Side-chain replacements in a nanobody against a bacterial DUF2267 protein

The target is a bacterial DUF2267 domain-containing protein, possibly one domain of a longer chain. Its site is a mostly helical surface with an adjoining loop, mixing aromatic, aliphatic and charged side chains. The binder is a 117-residue nanobody, numbered sequentially rather than by an antibody scheme. All structures and binding outcomes here come from computation, and none has been measured.

Target sequence: MDKLTFIKHVMEHANIQDQQAAERGVQIVFSLLSYRLTEEEQSDVAAQLSPDLKRMWNNRVWAANFYRLSGRRLKYRHLIELMSLVDNEIKREGLPINAEAITKAVFHVLKEHISQGESNDIALMLPGEIRDFYKAA

Starting nanobody: EVQLVESGGGLVQPGGSLRLSCAASGGTSSNYAMGWFRQAPGKEREFVAAINMKTGDTAYADSVKGRFTISADNSKNTAYLQMNSLKPEDTAVYYCAKIKSGFSFDWGQGTLVTVSS

The predicted pose of the binder on its target:
Amino acid sequence: MDKLTFIKHVMEHANIQDQQAAERGVQIVFSLLSYRLTEEEQSDVAAQLSPDLKRMWNNRVWAANFYRLSGRRLKYRHLIELMSLVDNEIKREGLPINAEAITKAVFHVLKEHISQGESNDIALMLPGEIRDFYKAA
Amino acid sequence: EVQLVESGGGLVQPGGSLRLSCAASGGTSSNYAMGWFRQAPGKEREFVAAINMKTGDTAYADSVKGRFTISADNSKNTAYLQMNSLKPEDTAVYYCAKIKSGFSFDWGQGTLVTVSS
């Protein structure tokens, strides 16, 4: 699945009409997801992506790792905390999208693109409520 | 608005050394991370090294560990990348980066490093 098709599937699942806003929403969710993953898991996800989607994923991996180095730490264990982080980034950029809808859509479409084994590995790295949300997406 | 100015690129033989500088100006300093990415012709931009300028904590790509050293001078808002034991595969345009907002970056214009015999 190439990047454009991935974004269009996300738009369908999240009822988003603005493709540029959807792409930014995908990038926000990828950054927050990759923040919870080990370097090995980040690399394993990248290995299953098409070249252009892999490029977008890797850029978000380094954004998350760079943010981690900045001396600030993202603290999220509960679903409401994840949704607040997504919503804050959405508001910062003025995007006309819903935080829960974009997060659910990205998790759903990502799981379609990667293996069941990789999806299970991702789930294990997420806190309980967020893991449940990821599995149900 | 943050401005990033790289310098120190050039032509060097394999096994040689170069030191890159990145001076930051403008913006607010609630974010202390500065780093380097590079892009070889026909390849994706890739992470090289980063430093938290307040704590001194660093991170390196595996391909440069042991050969490259990142450091900082907070009084000048400047990060340095010491590149030793250079290889032809290190040939790239090197870009300085600083976090802009959330997970996006401000980028410098780039400085070319060529490693060739």

At the start, the binder's Ala33, Ala50, Ile99 and Phe105 gather around target Phe66, while Phe103 lies against the target's Leu32, Tyr67 and their neighbors. Each design is compared with the parent sequence, meaning the best one so far, and replacements always refer to the binder.

The first design combines I99P and G102F in CDR3, and predicted binding is much stronger. Gly102 only grazed the target, whereas Phe102 settles among target Ser31, Leu32, Tyr35, Ala64, Tyr67 and Leu74, a largely nonpolar patch well suited to an aromatic ring. Binder Phe103 now reaches target Ile28 and Glu89. Pro99 keeps isoleucine's contacts with target Phe66 and Tyr67 and adds a backbone hydrogen bond to Arg72. The credit is shared, and although binder Glu44 loses its salt bridge to target Arg55, this becomes the parent sequence.

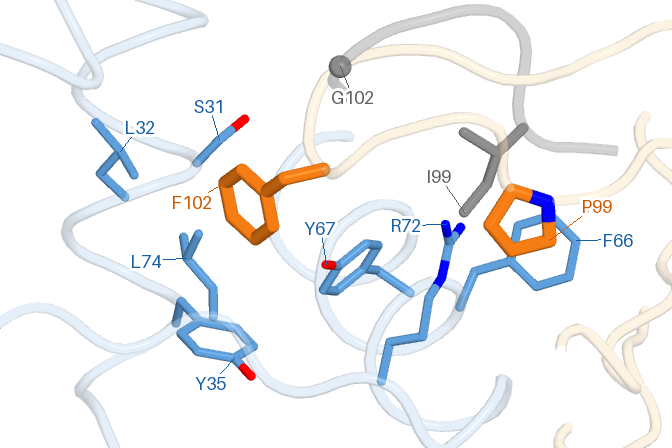
G102F and I99P near target Tyr35, Phe66, Tyr67 and Arg72, with old side chains gray, new ones orange and target residues blue. In every panel, a dashed line is a polar contact in that particular model; the text follows the consensus of the predictions, so the two can differ.

With P99I and F102I, the design ranks worse. Ile99 lacks the backbone bond to target Arg72, and Ile102 still touches target Tyr35 and Tyr67 but misses Ser31 and Leu32. A smaller, branched side chain probably fills this patch less completely, though either replacement could be responsible.

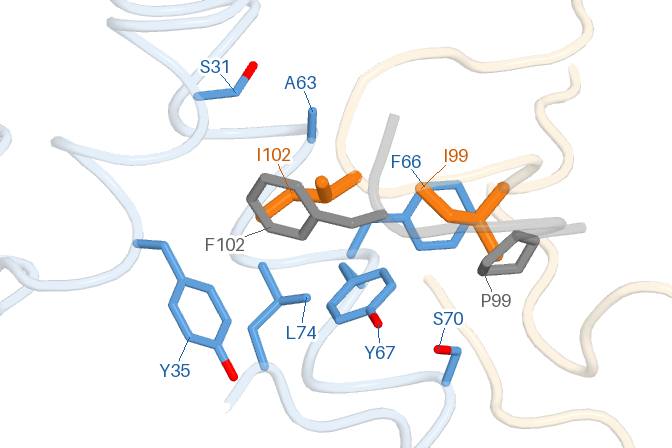
F102I and P99I beside target Ser31, Tyr35, Phe66 and Tyr67.

N31S and Y32N in CDR1 leave predicted binding about the same. Before and after, both positions only skim target Ser70, with position 31 also near target Arg72, so there is little to gain or lose. The parent sequence stays.

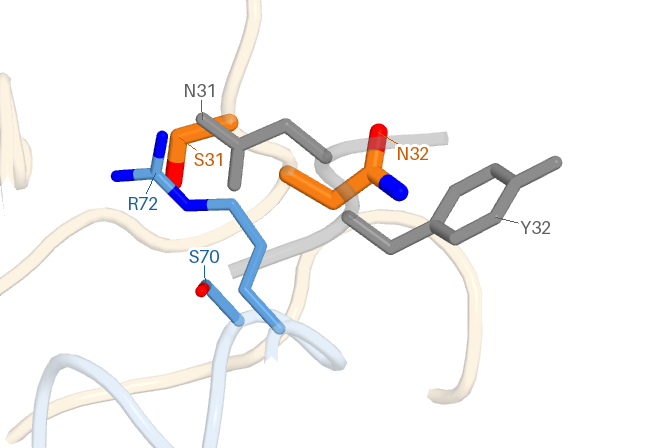
N31S and Y32N near target Ser70 and Arg72.

Pairing Y32N with S104V in CDR3 gives a predicted gain. Position 32 remains marginal, but Val104 rests against target Arg92, which serine hardly reached. Arginine's long hydrocarbon stem can support a small nonpolar side chain, making valine the likelier contributor. Both replacements enter the parent sequence.

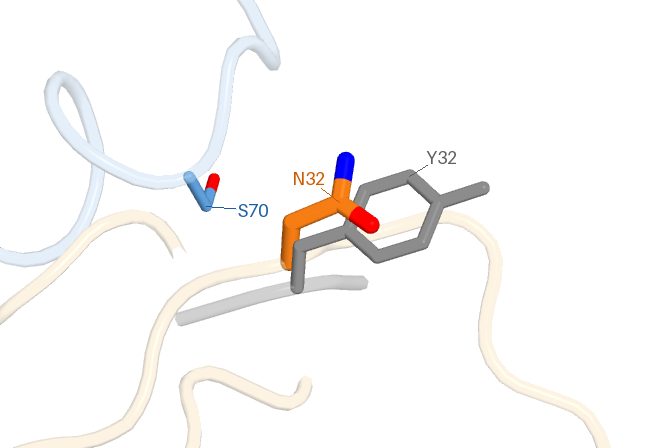
Y32N next to target Ser70.

The modelled interface deteriorates sharply with N52T in CDR2 and P99S. Binder Asn52 lay against target Leu69 and hydrogen-bonded to its backbone, and threonine gives up the bond and most of the contact. Ser99 keeps proline's contacts, including the bond to target Arg72, so any cost there may come from losing the ring's rigidity.

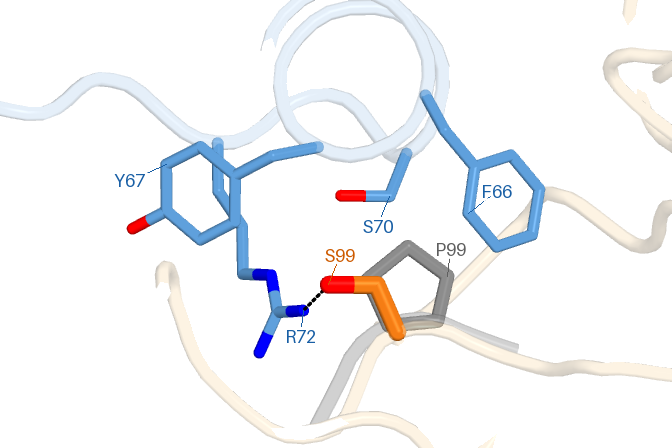
P99S among target Phe66, Tyr67, Ser70 and Arg72.

The design carrying M53L in CDR2 and P99D is predicted to bind far more weakly. Neither residue at position 53 makes lasting contact. Asp99 gains a salt bridge to target Arg72 and a hydrogen bond to Ser70, but loses Tyr67 and the backbone bond. The new polar contacts may not repay the cost of placing a charge beside target Phe66.

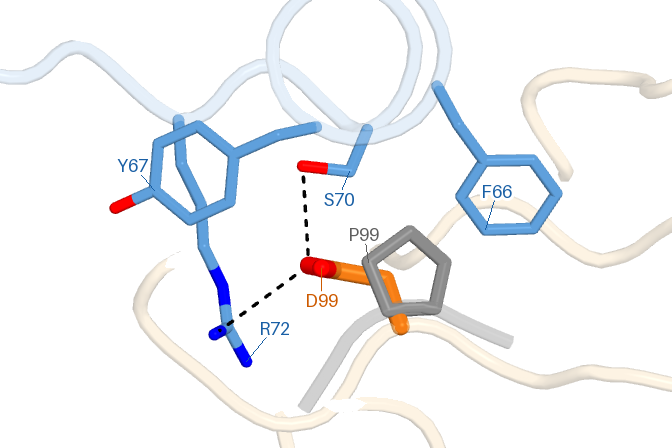
P99D with target Phe66, Tyr67, Ser70 and Arg72.

N31Y and G35F, both in CDR1, bring a large predicted loss. Each adds contact, Tyr31 with target Tyr67, Ser70 and Arg72, and Phe35 with target Phe66. Meanwhile, binder Phe37 comes away from target Phe66, and binder Asn52 no longer sits snugly on target Leu69. The added bulk plausibly displaces contacts that already fit.

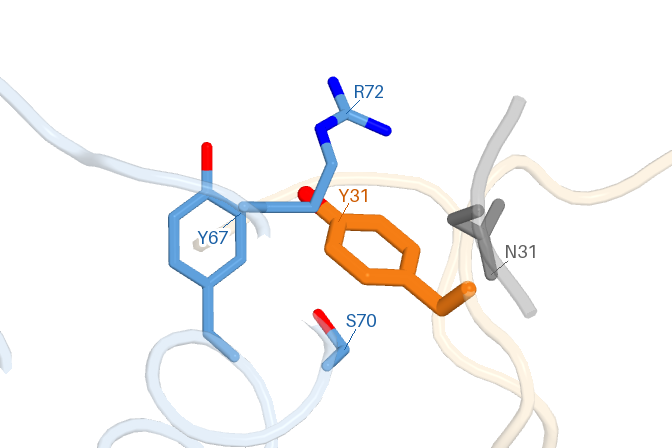
N31Y alongside target Tyr67, Ser70 and Arg72.

With N32Y and S101T, the ranking is essentially unchanged, and neither is kept. Position 32 still only brushes target Ser70, as does position 101 with target Tyr67 and Arg72. That tyrosine can return without evident cost supports Val104 as the source of the earlier gain.

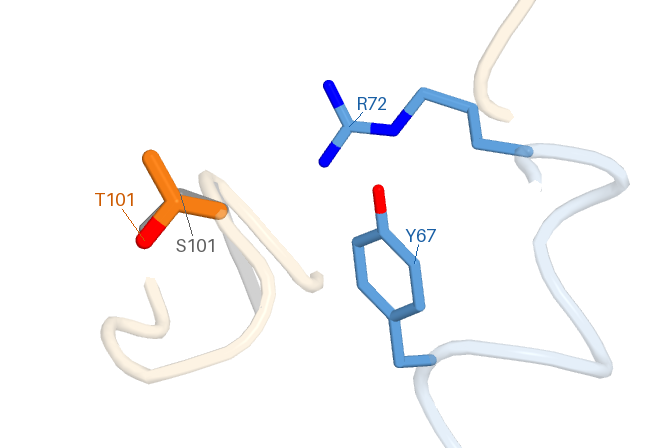
S101T near target Tyr67 and Arg72.

Next come G35E and F103K, and predicted binding is much weaker. No reliable binding arrangement emerges, so the new contacts are unknown. In the parent sequence, Gly35 is close to target Phe66, and Phe103 touches target Ile28, Leu32 and Glu89. Charges may be poorly accommodated in these mostly nonpolar surroundings, even with a glutamate near the lysine.

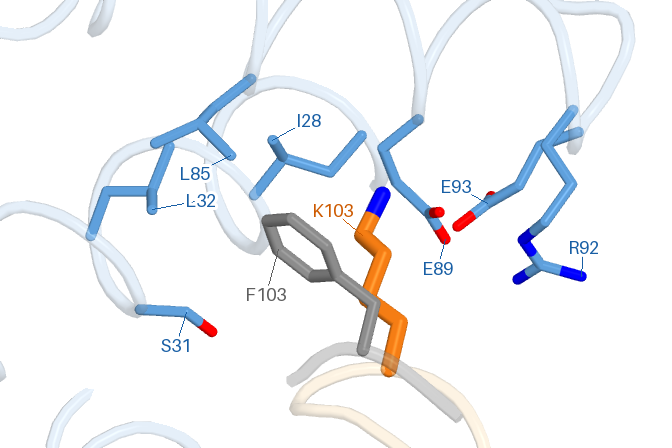
F103K laid onto the parent's pose, near target Ile28, Leu32 and Glu89.

A97V and F105A in CDR3 make the design rank far worse. Val97 touches target Phe66 just as alanine did, but Ala105 loses the ring's hold on target Ala63 and Phe66. Binder Pro99 also slips off target Tyr67. A gap left by the missing ring is a reasonable explanation, although crowding by valine cannot be excluded.

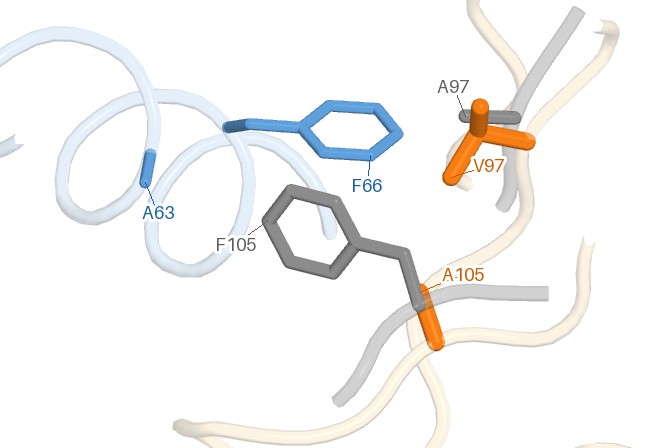
A97V and F105A facing target Ala63 and Phe66.

For K100R with F102K, the predicted loss is large. Arg100 preserves the bond to target Arg72, which uses the binder's backbone. Lys102 keeps target Tyr67 and Leu74 and reaches Leu85, but abandons Ser31, Leu32, Tyr35 and Ala64. A thin, charged chain seems a poor substitute for a broad ring here.

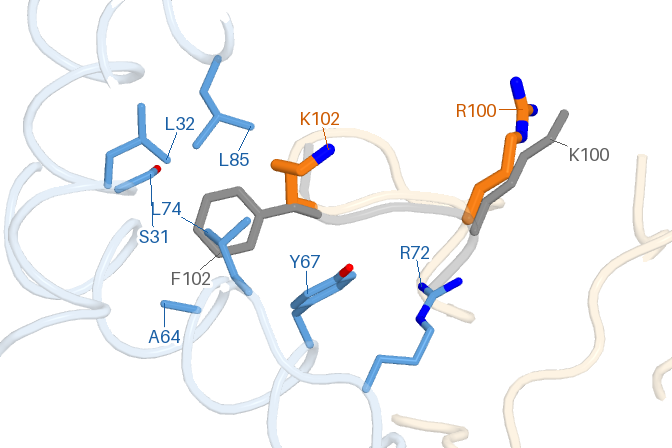
F102K and K100R with target Leu32, Tyr67, Arg72, Leu74 and Leu85.

P99L together with K100Q is predicted to bind much more weakly. Leu99 still meets target Phe66 and Tyr67, but both positions lose their backbone bonds to target Arg72, and binder Val104 leaves target Arg92. This suggests a change in the loop's shape that nonpolar contact alone cannot make up for.

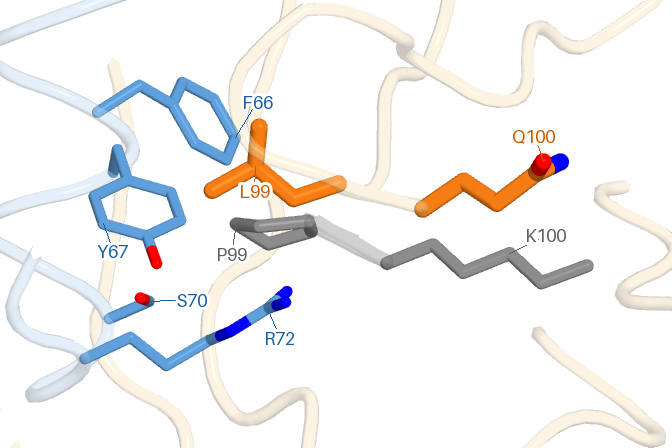
P99L and K100Q beside target Phe66, Tyr67, Ser70 and Arg72.

With A50L in CDR2 and S101F, the modelled interface deteriorates greatly. Leu50 keeps alanine's contact with target Phe66 and adds Leu69, while Phe101 stays as peripheral as serine was. The contacts do not explain the loss, though tight space at position 50 is a possibility.

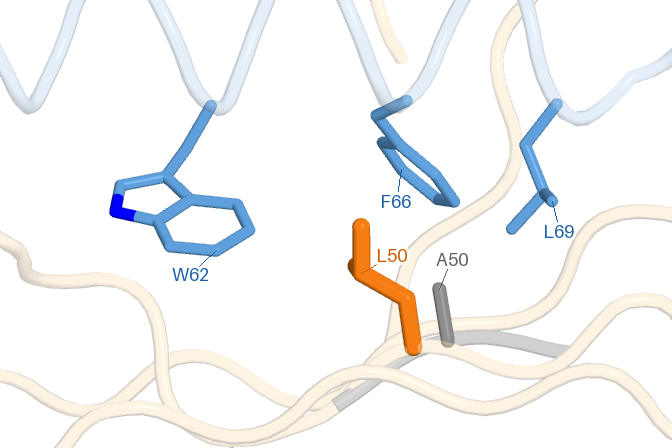
A50L among target Trp62, Phe66 and Leu69.

P99I and F102G restore the starting residues at both positions, and the design ranks far worse. The complex cannot be modelled with any certainty. Removing both the proline and the ring that lay between target Leu32 and Tyr67 reverses the first gain, and Asn32 and Val104 evidently do not compensate.

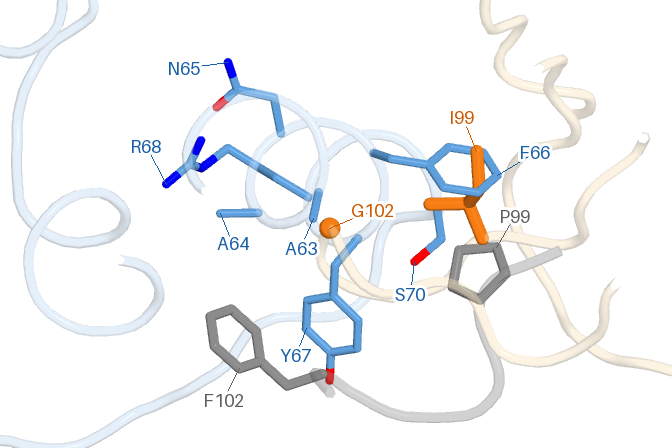
F102G and P99I laid onto the parent's pose, near target Ala64, Phe66 and Tyr67.

Combining N52T with F103Y makes predicted binding far weaker. There is no dependable pose from which to read new contacts. Tyrosine's hydroxyl might be awkward near target Ile28 and Leu32, but N52T previously cost the bond to target Leu69 and could account for the loss itself.

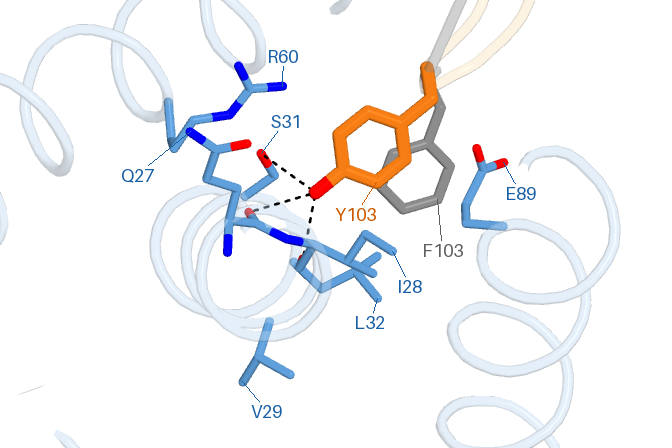
F103Y with target Ile28, Ser31, Leu32 and Glu89.

P99I and F102Y produce a large predicted loss. Tyr102 retains all of phenylalanine's contacts and adds a hydrogen bond to the backbone of target Ser31. Ile99 again lacks the bond to target Arg72, and binder Ala97 leaves target Phe66. The missing proline is a plausible cause, though burying a hydroxyl may also carry a cost.

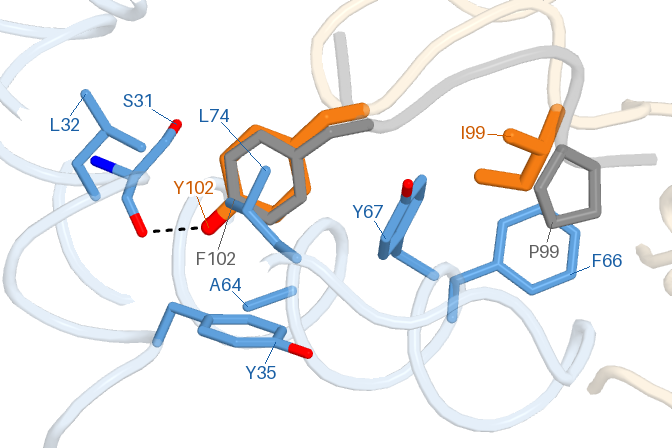
F102Y and P99I near target Ser31, Tyr35, Phe66 and Tyr67.

The design with A50I and F103M ranks much worse. Like leucine, Ile50 adds contact with target Leu69. Met103 keeps target Ile28 and Glu89 but exchanges Leu32 for Ser31, and binder Glu44 loses a hydrogen bond to target Asn59. Crowding at 50 or a less complete fit from flexible methionine could each contribute.

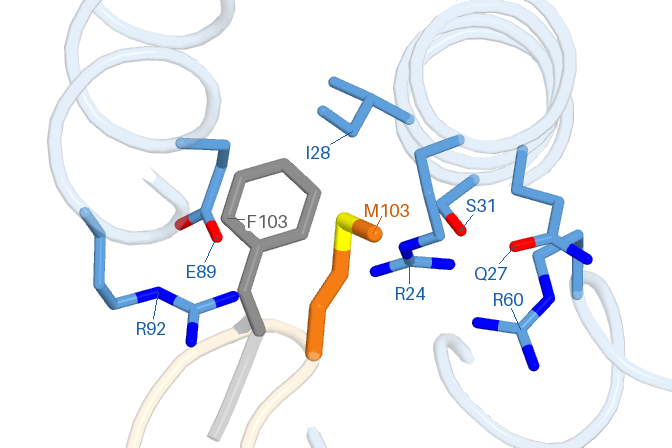
F103M near target Ile28, Ser31, Glu89 and Arg92.

D57E in CDR2 and F105H cause no clear change in predicted binding, and neither is carried forward. The longer Glu57 reaches target Leu69, which aspartate only grazed, while His105 keeps target Phe66 but loses Ala63. Another flat ring may be adequate at 105, or the two effects may cancel.

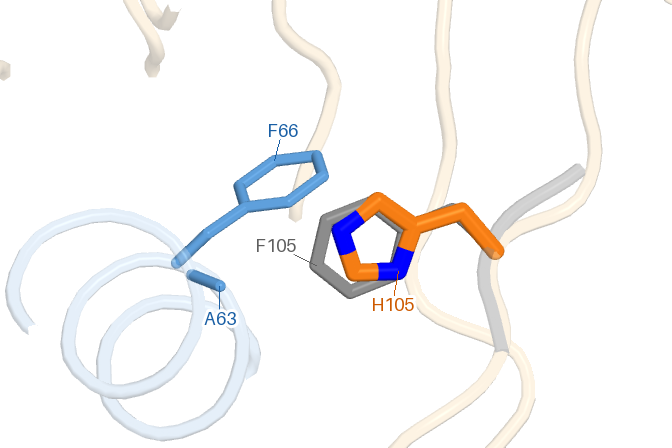
F105H beside target Ala63 and Phe66.

The best design overall is the fourth, carrying Y32N, I99P, G102F and S104V. It ranks far better than the start, and its interface is predicted with confidence.

Final nanobody: EVQLVESGGGLVQPGGSLRLSCAASGGTSSNNAMGWFRQAPGKEREFVAAINMKTGDTAYADSVKGRFTISADNSKNTAYLQMNSLKPEDTAVYYCAKPKSFFVFDWGQGTLVTVSS

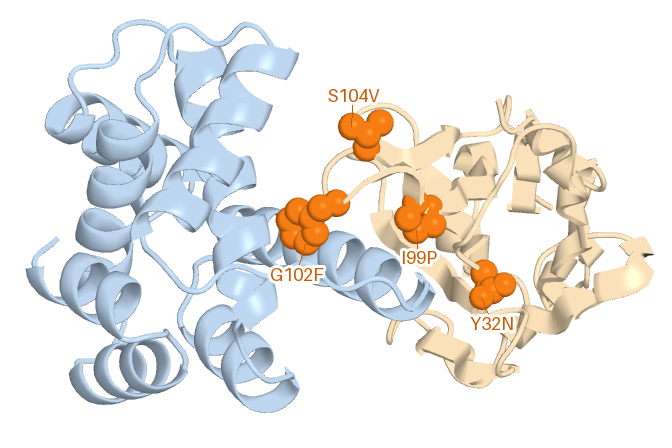
The final complex, with the target pale blue, the binder pale orange and the side chains that differ from the start as orange spheres.

For this target, the predictions favor an interface led by CDR3. Phe102 covers the patch around target Leu32, Tyr35, Tyr67 and Leu74, with Phe103 beside it against target Ile28 and Leu32. Pro99 appears to shape the loop so that its backbone and that of Lys100 can bond to target Arg72. A small nonpolar residue at 104 suits target Arg92. Around target Phe66, the preferred arrangement is a ring at binder position 105 and small residues at 35, 50 and 97, while Asn52 bonds to the backbone of target Leu69. Binder positions 31, 32, 57 and 101 appear to tolerate the modest variations tried.

The predictions disfavor charges at binder positions 35, 99, 102 and 103, extra bulk next to target Phe66, and removal of the proline or the CDR3 rings. Because replacements always came in pairs, these individual preferences remain inferences. Several designs add contacts and still rank much worse, so the favored additions are those that leave the existing fit and backbone bonds intact.